# Nanobody variants against a VOC family protein

The binding site on this VOC family protein from Pseudomonadota mixes two kinds of chemistry. Its strands present aromatic and aliphatic side chains interspersed with acidic ones, and the adjoining loops carry charges of both signs. A binder has to cover nonpolar surface while leaving the polar groups either solvated or paired.

All structures and effects described here come from structure prediction, and none has been measured experimentally.

Target sequence: MDKNNIGDMAWLDLTVDDAESVRDFYQQVIGWKSDSVSMGDYEDFVMLSPKGGDAQAGICHARGGNAELPPVWLPYFLVADIDQAVSAVEQNGGAMVTDIKSMGSDRYVIVKDPAGAHCALYYKG

Starting nanobody (VHH) sequence: QLQLVESGGGLVQAGGSMRLSCAASRNTESFEVGWHRQAPGKQRELVAKIDGGETDYADSVKGRFTISRDNTKNTVYLQMNSLKVEDTAVYYCAALLSFFFAEYWGQGTQVTVSS

Structure prediction before any mutation:
Amino acid sequence: MDKNNIGDMAWLDLTVDDAESVRDFYQQVIGWKSDSVSMGDYEDFVMLSPKGGDAQAGICHARGGNAELPPVWLPYFLVADIDQAVSAVEQNGGAMVTDIKSMGSDRYVIVKDPAGAHCALYYKG
Amino acid sequence: QLQLVESGGGLVQAGGSMRLSCAASRNTESFEVGWHRQAPGKQRELVAKIDGGETDYADSVKGRFTISRDNTKNTVYLQMNSLKVEDTAVYYCAALLSFFFAEYWGQGTQVTVSS
Repeated sequence: MDKNNIGDMAWLDLTVDDAESVRDFYQQVIGWKSDSVSMGDYEDFVMLSPKGGDAQAGICHARGGNAELPPVWLPYFLVADIDQAVSAVEQNGGAMVTDIKSMGSDRYVIVKDPAGAHCALYYKG
Repeated sequence: QLQLVESGGGLVQAGGSMRLSCAASRNTESFEVGWHRQAPGKQRELVAKIDGGETDYADSVKGRFTISRDNTKNTVYLQMNSLKVEDTAVYYCAALLSFFFAEYWGQGTQVTVSS
């Protein structure tokens, strides 16, 4: 499924202290498969559907650029303008969890809604 | 682990055409897949990329190169037409899962354009 439209949930990510044991948990519970992704001296994981091998989610260590993230599942929602989205979060009872981060021309931010639920807002540059 | 293998490089005369293939070990539909090249003494540069149904090209190759994807064969192609001597480089296939910071690279295939 092509999830490239504004407002789509485009990705799902989990950041934890021990990504290997959490990867193993979801493999046993859901039947996911995984690919390793080198981060230098550690690996993070892309989790794959058992049929067809489609990427379903990431399970990452809380290191490097992810060091400040809480251990909660983060849906990634595409937004048209990250600065406007952040302003809307603040005006509507939410809060930023991180500063706006960059990845190449892409930009993203972790926020909380008024109920305290976490998500990521993502701008594709 | 996702593996990428380039093929189709070689020697070609200026003005000629060549098609590169990037065979993946599994489905890359969720990835942005790109062709990069590195000429002797230069930095690696992005040449073309495909993400979903969207394509993008470096200015130096627009109108001459075409990237395409065949998901039934897990293969991405770079059709290179009207080749110039300055297109001489090692061409690399790369797959990027942007939201996850995952990059996978092939070993490269040499393209040499002679006058």

Numbering is sequential along each chain and follows no antibody scheme. In the starting model, binder CDR3 residues Leu97 and Phe99 to Ala102 lie across the target's strands, while binder Gln1 and Arg26 engage target Asp35. Each design adds one mutation to the working design, the highest ranked so far, and is compared with it.

## CDR3 and CDR1 around target Trp11

Phe99Ile, in CDR3, leaves predicted binding essentially unchanged and is not retained. The phenylalanine rests against target Ala10, Trp11, Leu78 and Tyr122. Isoleucine keeps Trp11 and Tyr122 and exchanges the others for Tyr76. Elsewhere, binder Arg26 and Asp51 gain hydrogen bonds to target Gly53 and Asn4, respectively, which may help offset the loss of the ring.

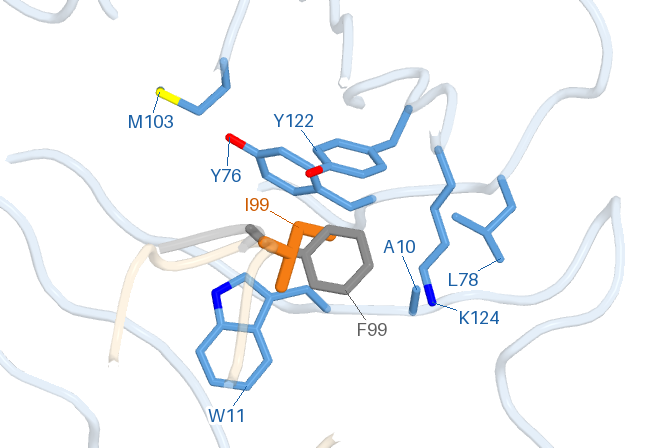
Phe99Ile, with the old side chain in gray, the new one in orange and target residues, including Trp11, Tyr76 and Tyr122, in blue. Each close-up shows one of several predicted models, with close polar atoms joined by dashes; the text goes by what most predictions agree on, which may be fewer bonds.

Ser30Lys, in CDR1, is predicted to boost binding and enters the working design. Serine only grazes target Ala55, whereas lysine donates a hydrogen bond to its backbone and lies against target Trp11. The long aliphatic stem and polar tip of lysine plausibly suit this pairing of a ring and a backbone carbonyl. The backbone of binder Ser98 also gains a hydrogen bond to target Tyr122, although binder Glu29 approaches the like charge of target Asp2.

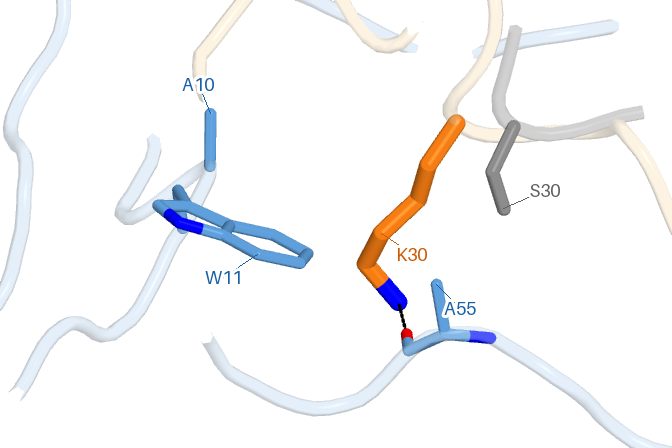
Ser30Lys with target Ala10, Trp11 and Ala55.

With Phe31Tyr, at the next CDR1 position, predicted binding is improved, and the mutation is carried forward. Phenylalanine has no consistent contact with the target, and tyrosine only brushes target Val46 and Ala55. Binder Glu29 is no longer close to target Asp2, which may relieve repulsion, but the direct contacts explain little of the gain.

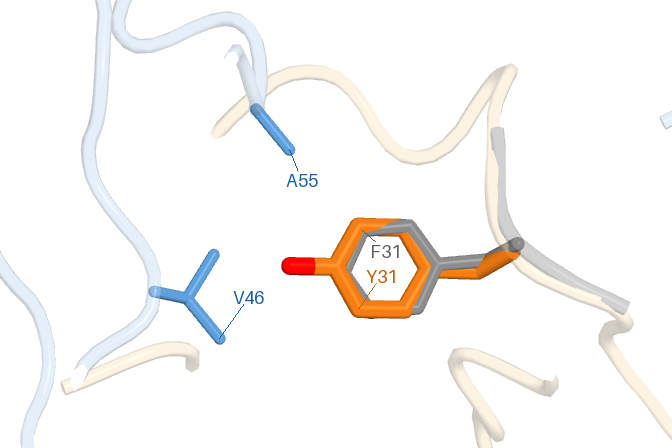
Phe31Tyr with target Val46 and Ala55.

## CDR2 and the target's N-terminus

The CDR2 mutation Glu54Asp ranks about level with the working design and is set aside. Glutamate contacts target Lys3 and sits near the negative charge of target Asp2. The shorter aspartate loses the Lys3 contact while preserving the like-charge pairing.

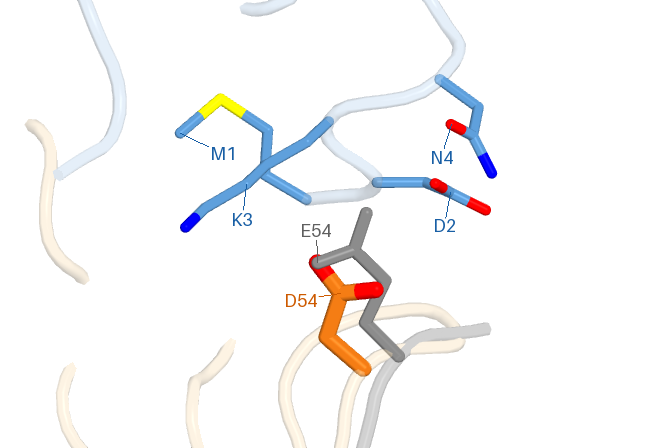
Glu54Asp beside target Met1, Asp2, Lys3 and Asn4.

Reversing the charge with Glu54Arg leaves predicted binding unchanged, so glutamate stays. Arginine removes the potential repulsion with target Asp2 but forms no persistent contact of its own. Charge here appears to matter little, perhaps because solvent screens it.

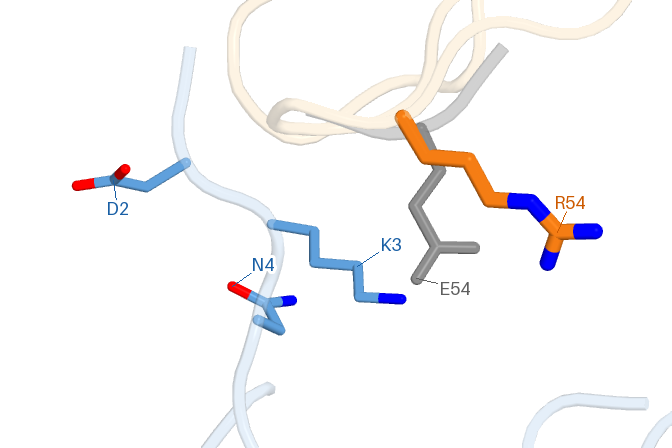
Glu54Arg with target Asp2, Lys3 and Asn4.

## The aromatic patch and the CDR2 edge

Phe99Pro, in CDR3, is predicted to diminish binding and is dropped. In the working design, binder Phe99 now contacts target Met1, Ala10, Trp11 and Tyr122. Proline keeps the last two and adds Tyr76, but gives up Met1 and Ala10. New hydrogen bonds from binder Ser98 to target Asp106 and Tyr122, and from the binder Lys30 backbone to target Lys3, do not compensate. Reduced coverage and a constrained backbone may both contribute.

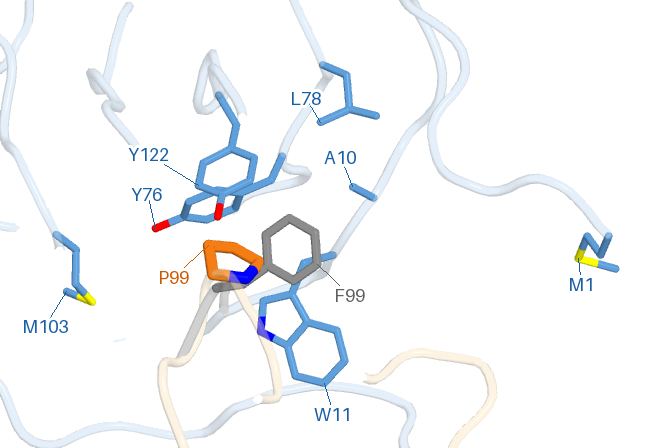
Phe99Pro among target residues including Met1, Ala10, Trp11, Tyr76 and Tyr122.

Gly53Leu, in CDR2, has no appreciable effect on predicted binding and is not adopted. Glycine and leucine both make only glancing contact with target Asp2, so the added hydrocarbon apparently finds no nonpolar partner.

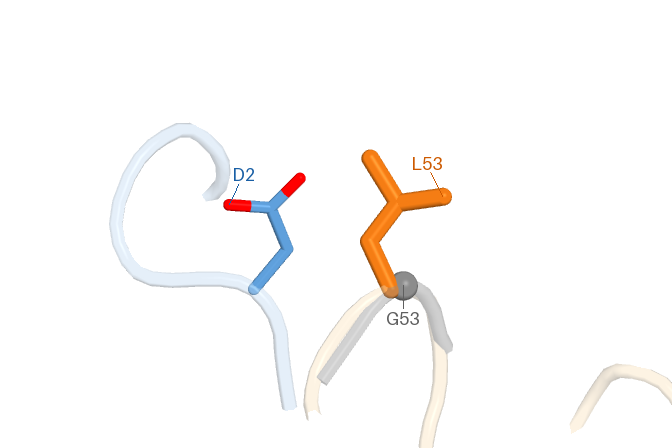
Gly53Leu near target Asp2.

The design carrying Leu97Phe in CDR3 ranks lower, and leucine remains. Leucine spans target Trp11 and Val46, whereas phenylalanine retains only Trp11. An added contact between binder Phe99 and target Tyr76 does not make up the difference. The branched aliphatic side chain probably fits between Trp11 and Val46 better than a larger, flat ring.

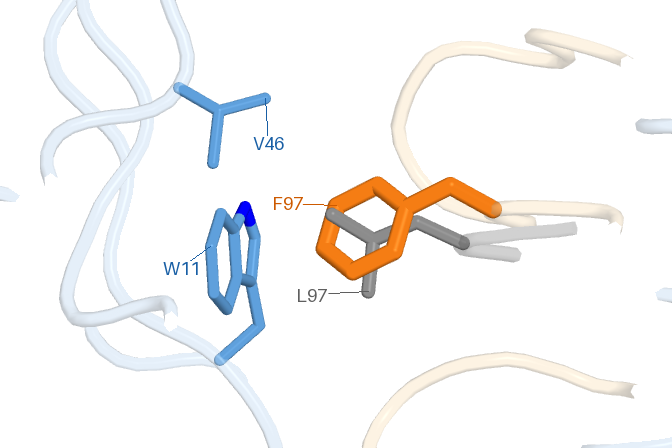
Leu97Phe with target Trp11 and Val46.

Predicted binding is unchanged by Asp51Tyr in CDR2, which is not kept. Aspartate forms a salt bridge with target Lys124 and contacts target Met1, hydrogen bonding to its backbone. Tyrosine instead leans against Lys124, while the binder Gly52 backbone gains a hydrogen bond to target Asn5 and binder Phe99 reaches target Tyr76. These gains and losses may roughly cancel.

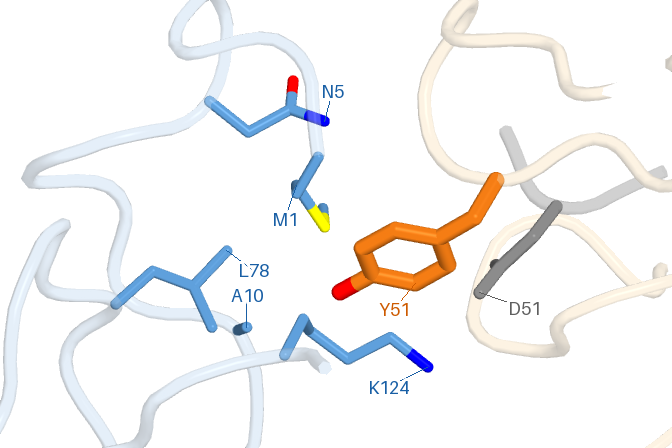
Asp51Tyr with target residues including Met1, Asn5 and Lys124.

## CDR3 across the target's strands

Phe99Arg reduces predicted binding and is discarded. Arginine contacts target Trp11, forms a salt bridge with Asp13 and hydrogen bonds to Asn66 and Tyr76. However, it leaves target Met1, Ala10 and Tyr122, which phenylalanine covers. The polar interactions presumably fail to repay the lost packing and the cost of desolvating charged groups.

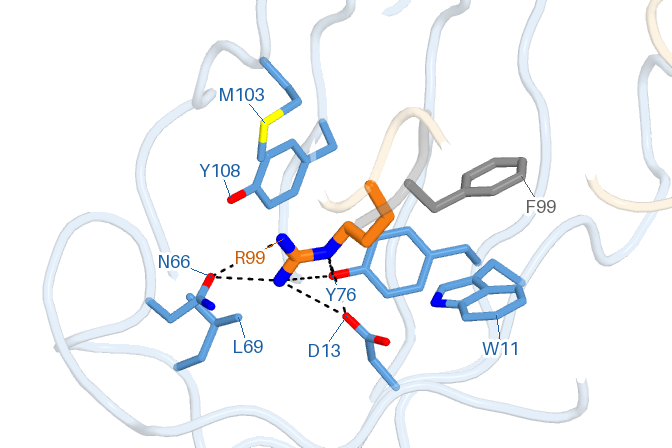
Phe99Arg with target residues including Trp11, Asp13, Asn66 and Tyr76.

Phe99Ile, now made alongside Ser30Lys and Phe31Tyr, ranks lower and is not retained. Isoleucine keeps target Ala10, Trp11 and Tyr122, gains Tyr76 and loses Met1, while binder Phe100 picks up target Asp13. The same mutation is neutral in the starting nanobody, so the value of the ring seems to depend on the surrounding interface. The modest contact changes do not establish why.

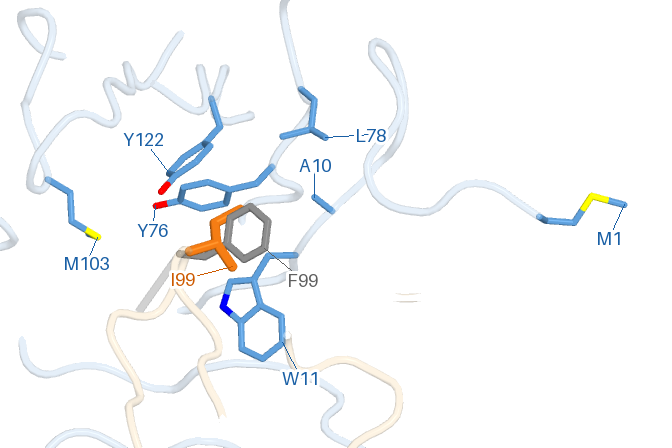
Phe99Ile with target residues including Met1, Ala10, Trp11, Tyr76 and Tyr122.

With Phe99Asn, predicted binding is sharply reduced, and phenylalanine stays. Asparagine loses target Met1, Ala10 and Trp11 and only skims Met103, Asp106, Tyr122 and Lys124. Its neighbors shift as well: binder Phe100 leaves target Val37, Asp44 and Phe45 and gains Met103, while binder Phe101 reaches target Val46 and Cys60. This suggests that a small polar residue at position 99 cannot hold CDR3 in register.

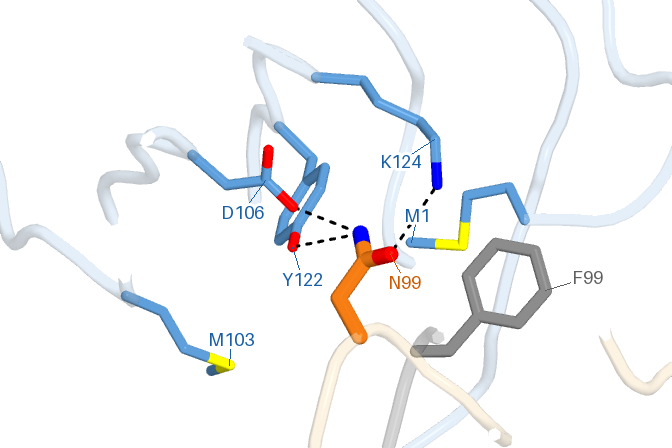
Phe99Asn, with the previous binder superposed on the new pose, near target Met1, Met103, Asp106, Tyr122 and Lys124.

Phe101Gly ranks about the same as the working design and is not carried forward. The ring lies against target Met103, which glycine scarcely reaches, and binder Phe99 gains target Tyr76. Since the whole side chain can be removed, its net contribution is probably small.

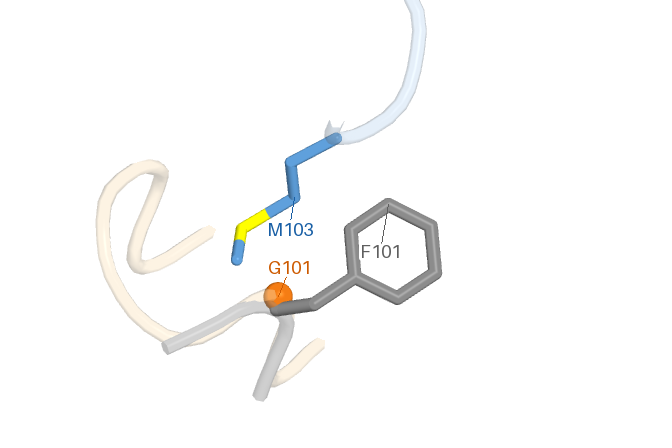
Phe101Gly beside target Met103.

Phe100Ile improves predicted binding and joins the working design. Phenylalanine contacts target Val37, Asp44, Phe45, Val46, Gly58 and Cys60. Isoleucine keeps only Val46 and Cys60, and binder Phe99 gains target Tyr76. The loss of contacts does not itself explain the gain, but a compact aliphatic side chain may sit against these strands with less crowding.

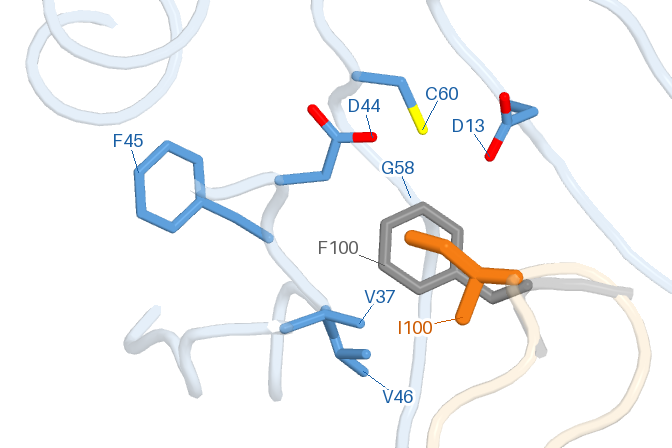
Phe100Ile with target residues including Val37, Phe45, Val46 and Cys60.

## The charged periphery

Glu54Asp, repeated in CDR2 with binder Ile100 present, leaves predicted binding unchanged and is not adopted. Both acids lie near target Asp2. Aspartate adds a hydrogen bond to the backbone of target Lys3, and binder Lys30 settles against target Ala55, without evident benefit. An exposed hydrogen bond may simply replace one made with water.

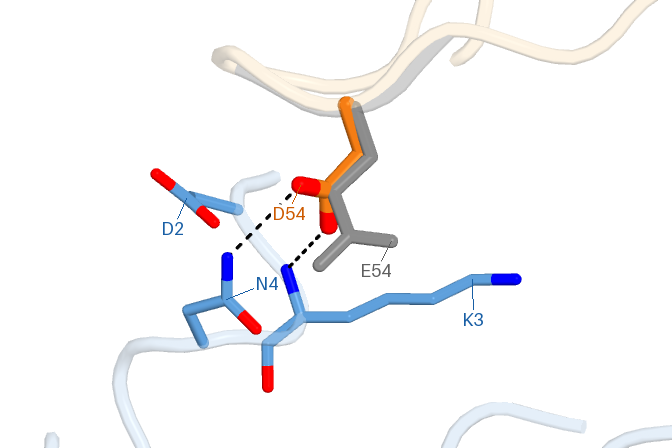
Glu54Asp with target Asp2, Lys3 and Asn4.

The CDR1 mutation Arg26Leu is predicted to diminish binding, so arginine is kept. Arginine forms a salt bridge with target Asp35 and lies along target Leu48 and Gly53, while leucine makes only marginal contact with these residues. Binder Asn27 gains a hydrogen bond to target Asp54, and binder Lys30 a closer fit to target Ala55, but these appear insufficient to replace the charge and reach of arginine.

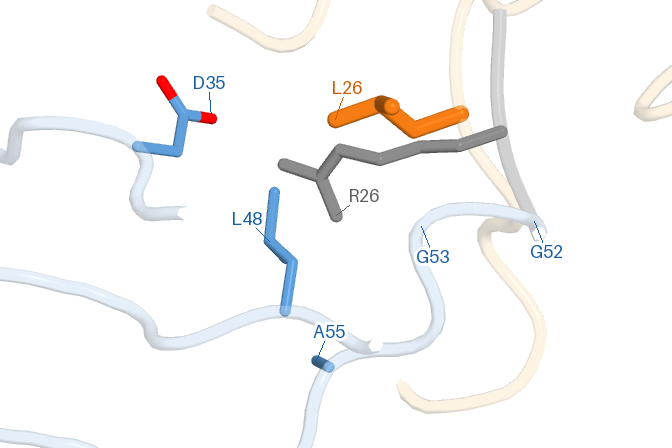
Arg26Leu with target residues including Asp35, Leu48 and Gly53.

## The surface at target Val46 and Cys60

Ile100Trp, in CDR3, ranks far lower and is discarded. Tryptophan retains the contacts of isoleucine with target Val46 and Cys60, extends to Asp13, Val37, Asp44, Phe45 and Gly58, and hydrogen bonds to Asp13. Despite this broader footprint, the ranking at position 100 falls with size, from isoleucine to phenylalanine to tryptophan. Limited room is a plausible cause, and partial burial of target Asp13 may add a penalty.

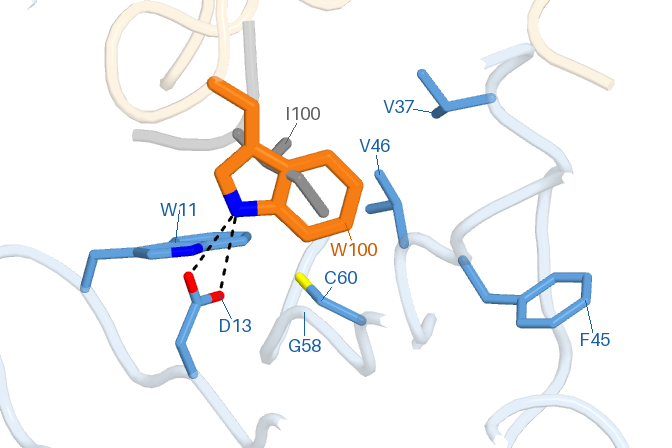
Ile100Trp with target residues including Asp13, Val37, Phe45, Val46 and Cys60.

## The complete interface

The highest-ranked design combines Ser30Lys, Phe31Tyr and Phe100Ile. It ranks far above the starting nanobody, and its interface is predicted with moderate confidence.

Final sequence: QLQLVESGGGLVQAGGSMRLSCAASRNTEKYEVGWHRQAPGKQRELVAKIDGGETDYADSVKGRFTISRDNTKNTVYLQMNSLKVEDTAVYYCAALLSFIFAEYWGQGTQVTVSS

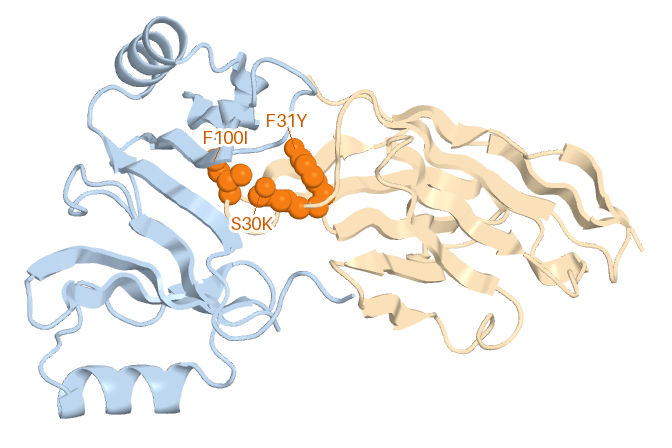
The final complex, with the target in pale blue, the binder in pale orange and side chains that differ from the start as orange spheres.

The predictions favor a hydrophobic CDR3 whose side chains are matched in size and shape to the target's strands. Binder position 97 prefers leucine to phenylalanine between target Trp11 and Val46. Position 99 is best served by phenylalanine against target Ala10, Trp11, Tyr76 and Tyr122, with isoleucine matching it only in the starting background. Position 100 favors compact isoleucine over aromatic residues at target Val46 and Cys60.

Beside this core, the models favor long, basic CDR1 side chains: Arg26 to pair with target Asp35, and Lys30 to bridge target Trp11 and the Ala55 backbone. Tyrosine is preferred to phenylalanine at binder position 31, for less clear reasons. Binder positions 51, 53, 54 and 101 tolerate the substitutions examined without gaining from them.

The changes to avoid, according to these predictions, are proline or a polar or charged residue at binder position 99, aromatic bulk at 97 or 100, and loss of the salt bridge at 26. Additional contacts and hydrogen bonds are a poor guide on this surface, where predicted binding appears to depend more on how well the central side chains fit.